The target is NifU-like protein 4, mitochondrial, from Arabidopsis thaliana.

Target sequence: LNSRTKDSALPSLNSSLLAQKWNFLGGQRRTMFIQTQSTPNPSSLMFYPGKPVMEVGSADFPNVRSALGSPLAKSIYSIDGVVRVFFGSDFVTVTKSDDVSWDILKPEIFAAVMDFYSSGQPLFLDSQAAAAKDTAISEDDSETVAMIKELLETRIRPAVQDDGGDIEYCGFDPESGIVKLRMQGACSGCPSSSVTLKSGIENMLMHYVSEVKGVEQEFDGEDEEGTLSGEMRVE

Starting minibinder sequence: LPPPMSEAEFDAMLRRMVERFLARGNTDIDALEELMRRLLRAVPGPTEEMRRSVERQLRRFARAQ

All the structures and changes in binding described here come from computation, and none has been measured.

## Step 1: N26D

The binder replacement N26D ranks about the same as the starting design and is not kept. Position 26 lies in a loop, where neither asparagine nor aspartate makes lasting contact with the target, so the added negative charge appears to have nothing to act on.

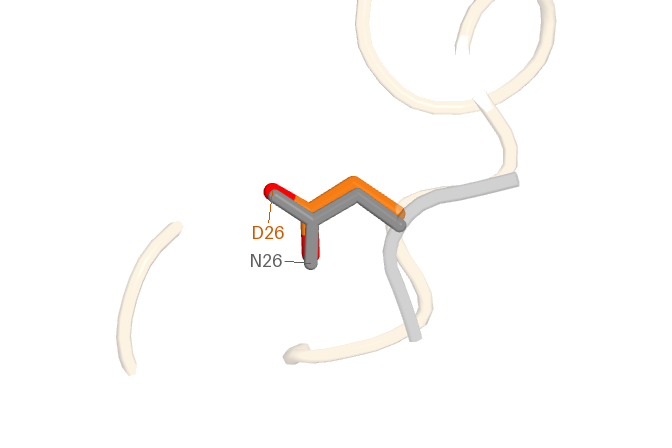
N26D, with the old side chain in gray and the new one in orange; target residues, blue in the close-ups, are too distant to be drawn here. Only one of the repeated predictions is pictured each time, with dashes for its possible hydrogen bonds; only those that persist from model to model count as bonds in the text.

## Step 2: R38T

R38T, in the binder's second helix, is predicted to weaken binding and is dropped. Arg38 forms a hydrogen bond with target Ser210 and a salt bridge with target Glu211, whereas the threonine variant cannot be placed reliably on the target. Threonine is short and uncharged, so it probably cannot stand in for arginine opposite an acidic partner.

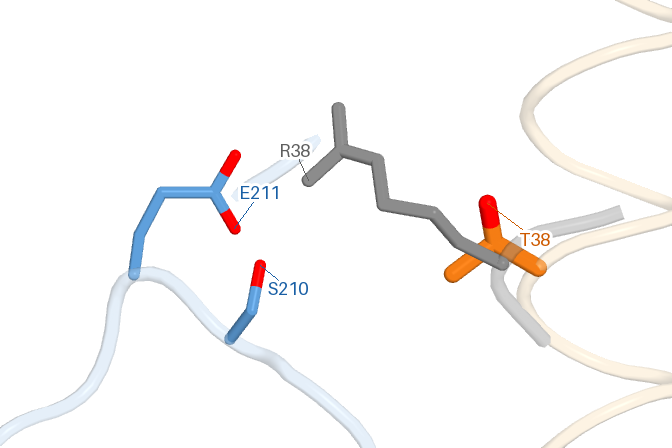
R38T beside target Ser210 and Glu211.

## Step 3: P44S

P44S slightly outperforms the starting design in silico and becomes the best design so far. The binder's loop residue Pro44 only grazes target Tyr208, and serine makes no consistent contact. Serine allows a more flexible backbone than proline, but the contacts do not explain the small gain.

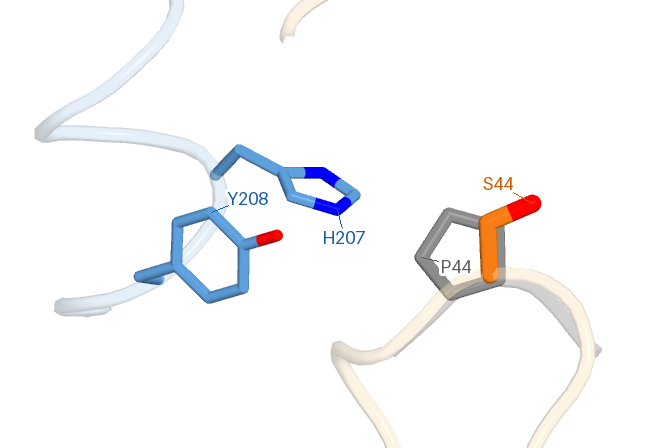
P44S with target His207 and Tyr208.

## Step 4: L1F+P3L+E19D

L1F+P3L+E19D ranks slightly better, and all three replacements are carried forward. In the binder's N-terminal loop, Leu1 has no stable partner, but Phe1 settles against target Ile156, Ala159, Leu197, Gly200 and Ile201. Leu3 retains proline's backbone hydrogen bond to target Arg155, adds one to target Tyr208, and rests against target Met204 and His207. The neighboring binder residue Pro4 also gains a backbone bond to Arg155.

Position 19, in the first helix, stays out of the interface with either side chain. Covering more hydrophobic surface is a plausible source of the gain, although this step cannot assign it to any single replacement.

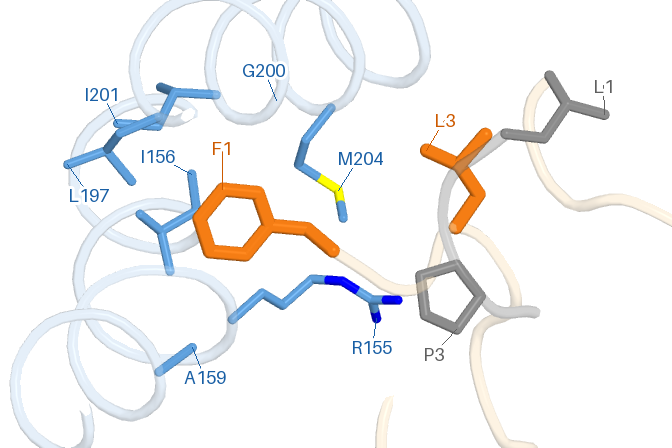
L1F and P3L, with the old binder overlaid on the new pose, among target residues including Arg155, Ile156, Leu197, Ile201 and Met204.

## Step 5: A42L

A42L is computed to be highly unfavorable, so alanine stays. In the binder's second helix, Ala42 lies against target Tyr208 and makes a backbone hydrogen bond with target His207. With leucine, no dependable bound arrangement emerges. The helix probably approaches the target too closely here to fit a bulky, branched side chain.

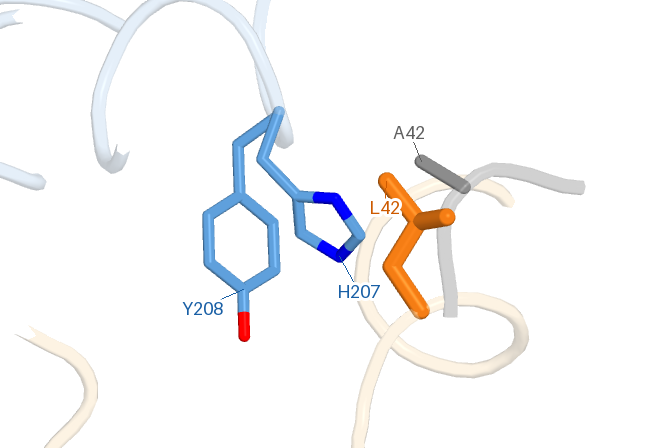
A42L next to target His207 and Tyr208.

## Step 6: F1L+F10L+L35Q

The combination F1L+F10L+L35Q underperforms in silico and is set aside. Of the target patch that Phe1 covers, Leu1 reaches only Gly200, and the binder's loop loses backbone bonds from Leu3 to target Tyr208 and from Pro4 to target Arg155. In the second helix, Gln35 gives up leucine's contact with target Glu143. Position 10, in the first helix, has no regular target partner before or after. A looser N-terminal loop could account for the result, but any of the replacements may contribute.

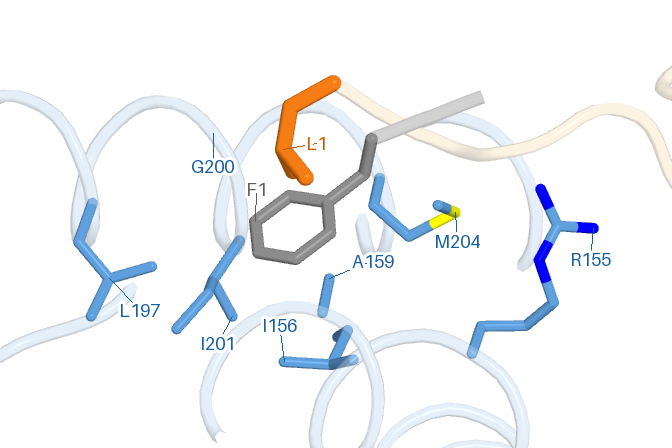
F1L facing target residues including Ile156, Ala159, Leu197, Gly200 and Ile201.

## Step 7: E9Y

E9Y is predicted to diminish binding and is not adopted. Glu9, in the binder's first helix, forms a salt bridge with target Arg155. Tyrosine instead leans on target Thr154 and Arg155 and hydrogen-bonds to Thr154, while binder Met13 loses touch with target Met147 and Leu151. The new contacts apparently do not repay the loss of a charge pair and the nearby hydrophobic packing.

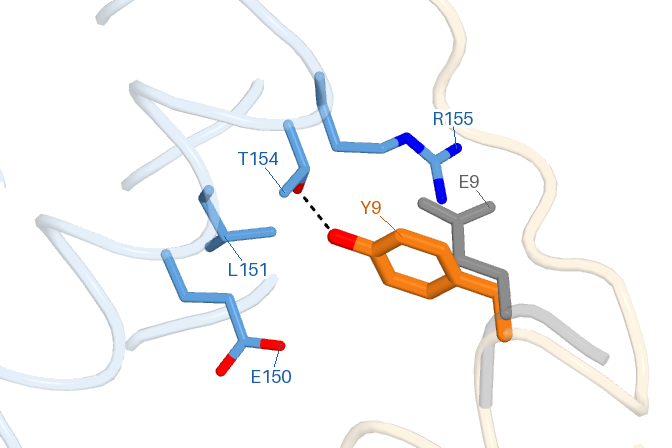
E9Y with target Glu150, Leu151, Thr154 and Arg155.

## Step 8: F1L+L3F+A42S

F1L+L3F+A42S ranks worse, leaving the best design so far unchanged. Leu1 no longer holds the hydrophobic patch. Phe3 preserves the backbone bonds and the contact with target Met204, but not the one with target His207. Ser42 keeps alanine's contacts and also presses against His207, which suggests that a small side chain still fits there. The vacated patch is the most visible loss, though its effect is not isolated.

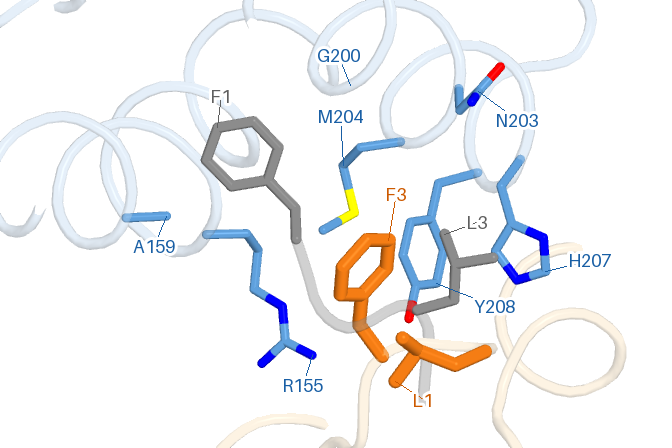
F1L and L3F near target residues including Arg155, Gly200, Met204, His207 and Tyr208.

## Step 9: P4Y+R20D+R24S

P4Y+R20D+R24S ranks far worse and is discarded. In the best design so far, Pro4 makes a backbone bond to target Arg155. From the first helix, Arg20 forms salt bridges with target Glu143 and Glu150 and lies against target Ile137 and Ala146, while Arg24 hydrogen-bonds to the target backbone at Ser138 and Asp141.

The variant has no trustworthy modelled position. Removing arginines from this acidic surface and introducing an aspartate likely turns attraction into repulsion, but the share of each replacement is unknown.

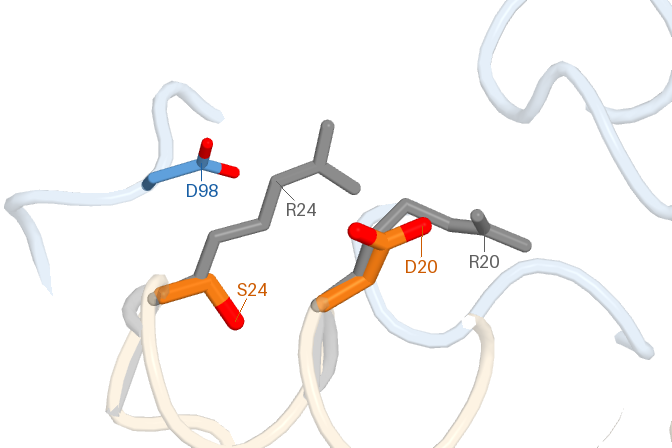
R20D and R24S, with the old binder overlaid on the new pose and target Asp98 drawn.

## Step 10: F21Y

F21Y is computed to be unfavorable, and phenylalanine is retained. At this position in the binder's first helix, either ring only brushes target Glu143. Elsewhere, binder Met13 loses contact with target Leu151 while other contacts appear. These shifts give no clear reason why the added hydroxyl group is disfavored.

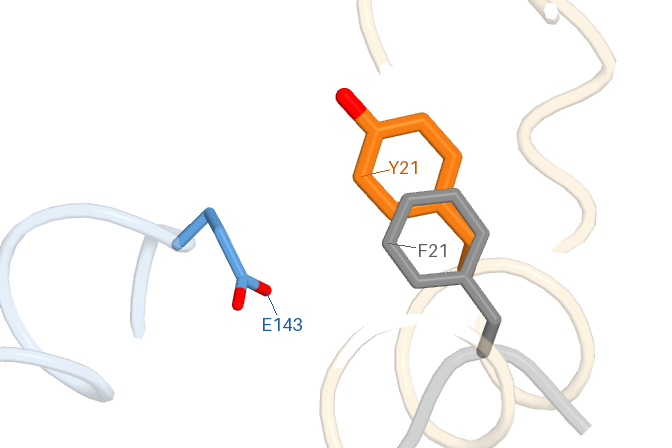
F21Y beside target Glu143.

## Step 11: F1L

On its own, F1L probably ranks worse, so Phe1 stays. Leucine here still reaches target Ile156, Gly200 and Ile201 and picks up Met204, but it misses Ala159 and Leu197. Together with steps 6 and 8, this suggests that the broad aromatic ring covers the patch more consistently than leucine does, although the result for the single replacement is uncertain.

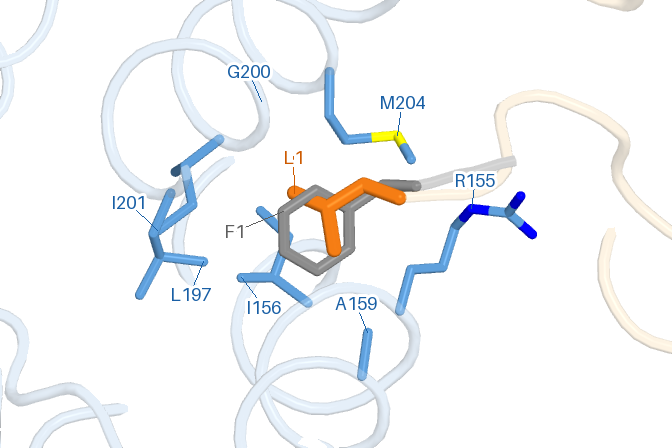
F1L amid target residues including Ile156, Ala159, Leu197, Ile201 and Met204.

## Step 12: L3E+M5F+F21Y

L3E+M5F+F21Y leaves predicted binding about level and is not carried forward. Glu3 keeps the backbone bond to target Arg155 but loses leucine's contacts with target Met204, His207 and Tyr208. In the same loop, Phe5 touches Tyr208 as methionine does and also reaches Arg155, while binder Tyr21 rests on target Glu143. Since F21Y alone ranks worse, the loop replacements may be offsetting it: a neutral total need not mean that each part is neutral.

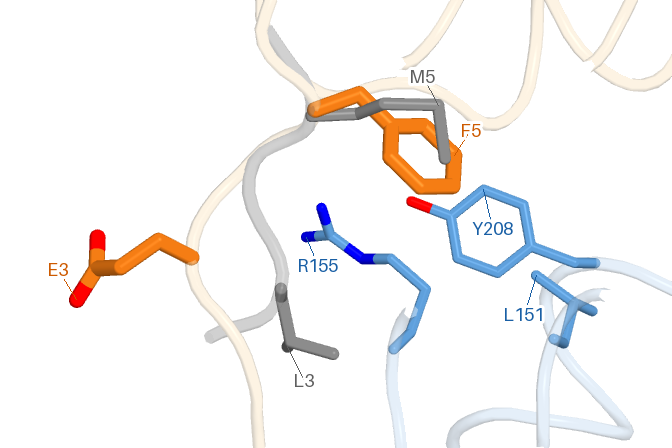
L3E and M5F, with the old binder overlaid on the new pose, near target Leu151, Arg155 and Tyr208.

## Step 13: L35H

L35H is predicted to strengthen binding and joins the best design so far. At this position in the binder's second helix, both leucine and histidine lie against target Glu143, and no new hydrogen bond or salt bridge appears. A polar ring may be a better neighbor for a carboxylate than a purely hydrocarbon side chain. Polarity alone may not suffice, since glutamine loses this contact in the combination of step 6.

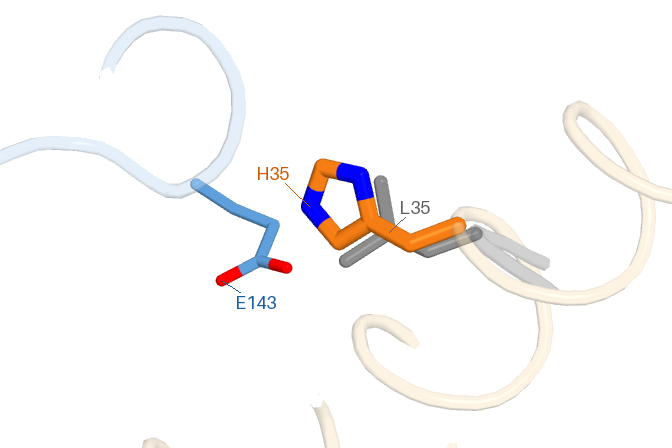
L35H alongside target Glu143.

## Step 14: R20Y

R20Y underperforms by a wide margin in silico and is rejected. Binder Arg20 pairs with target Glu143 and Glu150, and with tyrosine in its place the prediction finds no convincing way to seat the binder. Tyrosine offers bulk and a hydroxyl group but no positive charge. This single replacement supports the inference from step 9 that the charge at position 20 matters.

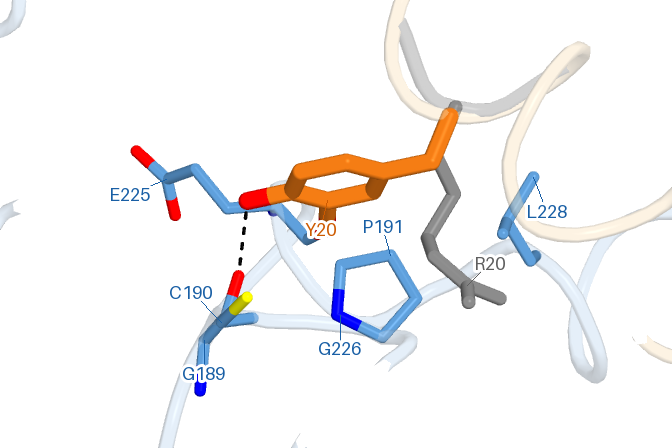
R20Y, with the old binder overlaid on the new pose, and target Gly189, Cys190, Pro191, Glu225, Gly226 and Leu228.

## Step 15: P4E

P4E is computed to be roughly neutral, so proline remains. Both residues make a backbone hydrogen bond from the binder's loop to target Arg155, and glutamate forms no salt bridge with it. An interaction made through the backbone can plausibly survive quite different side chains.

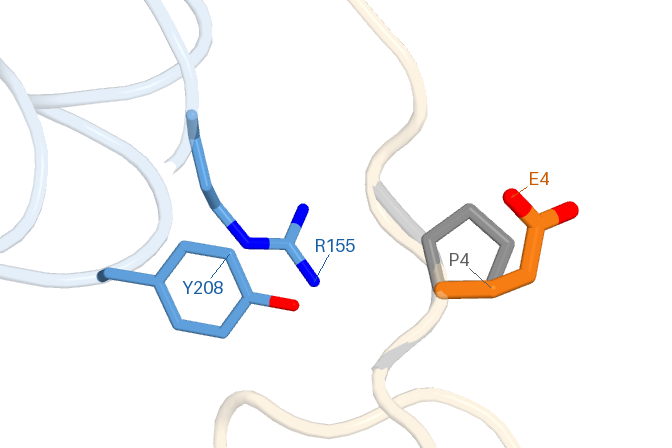
P4E with target Arg155 and Tyr208.

## Step 16: L3F

Taken alone, L3F is predicted to weaken binding, and leucine is kept. Phe3 makes the same backbone bonds to target Arg155 and Tyr208 and meets the same target side chains, Met204 and His207. Farther away, binder Phe21 loses target Glu143 and binder Leu39 loses target Tyr208. The larger ring may shift how the helices sit, though its own contacts show no defect.

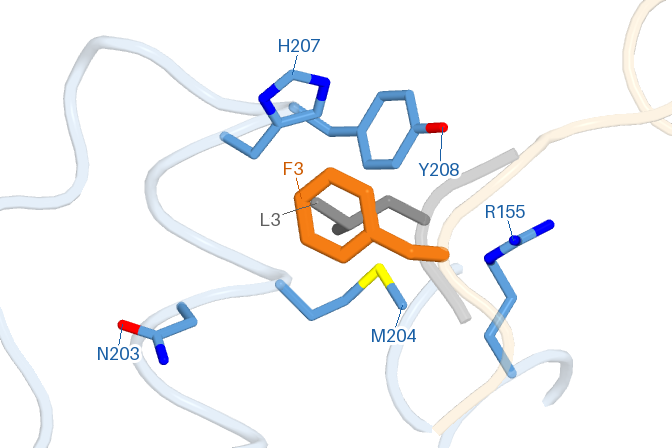
L3F among target Arg155, Asn203, Met204, His207 and Tyr208.

## Step 17: M13F

M13F ranks worse and is not taken up. From the binder's first helix, either side chain nestles against target Met147, Glu150 and Leu151, and the variant even gains contacts elsewhere. The contacts therefore do not explain the result. One possibility is that flexible methionine follows this surface better than a rigid ring can.

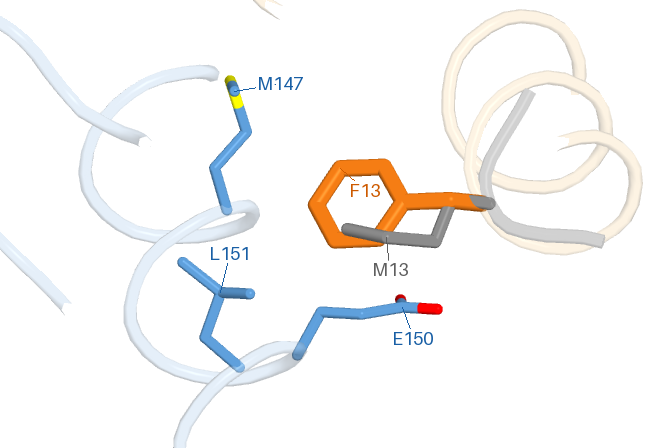
M13F against target Met147, Glu150 and Leu151.

## Step 18: S44P

S44P is predicted to boost binding slightly and is kept, undoing step 3. Ser44 has no persistent target contact, and the restored loop proline only skims target His207 and Tyr208. Because each direction of this exchange has ranked slightly better, neither residue is clearly preferred. The difference may reflect the arrival of His35 in the binder, or simply variation between predictions.

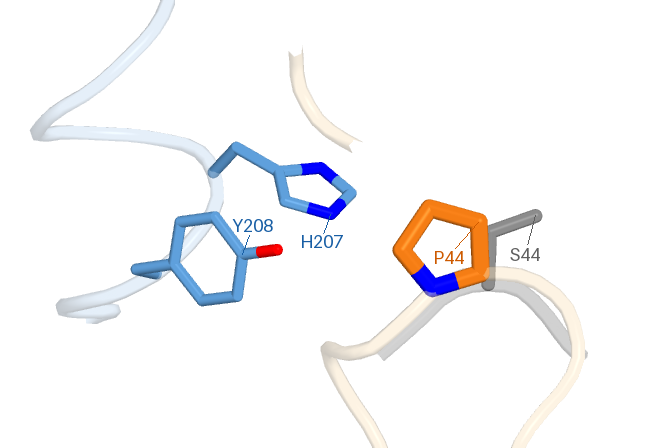
S44P near target His207 and Tyr208.

## The resulting design

The best design overall is: FPLPMSEAEFDAMLRRMVDRFLARGNTDIDALEEHMRRLLRAVPGPTEEMRRSVERQLRRFARAQ

It differs from the start by L1F+P3L+E19D+L35H and ranks far better than the starting design. Its interface is predicted with moderate confidence.

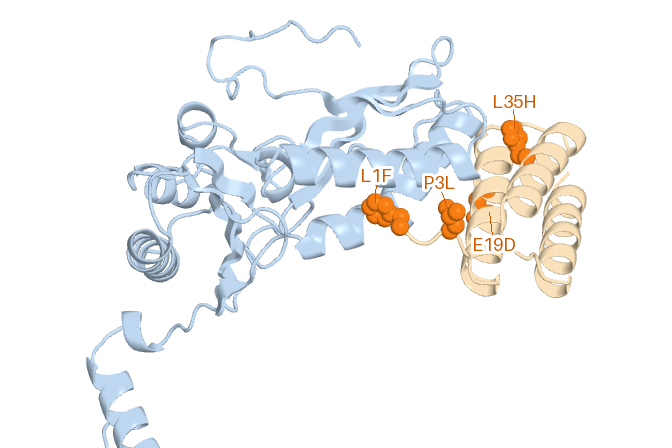
The whole final complex, with the target in pale blue, the binder in pale orange and the side chains that differ from the start as orange spheres.

## What this target wants from a binder

The predictions favor a hydrophobic N-terminal loop on the binder. Phenylalanine is the likely preference at position 1, where it covers the target patch around Ile156, Leu197 and Ile201. At position 3, against target Met204 and His207, leucine outperforms phenylalanine. Binder positions 2 to 4 make backbone hydrogen bonds to target Arg155, and binder Met5 rests on target Tyr208.

Along the helices, the predictions favor complementary charges. The clearest case is binder Arg20 opposite target Glu143 and Glu150, followed by Arg38 opposite target Glu211 and Glu9 opposite target Arg155. Binder Arg16 and Arg24 also engage the acidic surface, though neither is tested alone. Among the other binder positions, histidine is preferred at 35 beside target Glu143, methionine at 13, and small alanine at 42 against target Tyr208.

The changes to avoid, according to the predictions, are removing those charge pairs, crowding binder position 42, and placing phenylalanine at 3 or 13 or tyrosine at 21 without other changes. A larger side chain can preserve or add contacts and still rank worse, so charge and fit appear to be better guides here than size.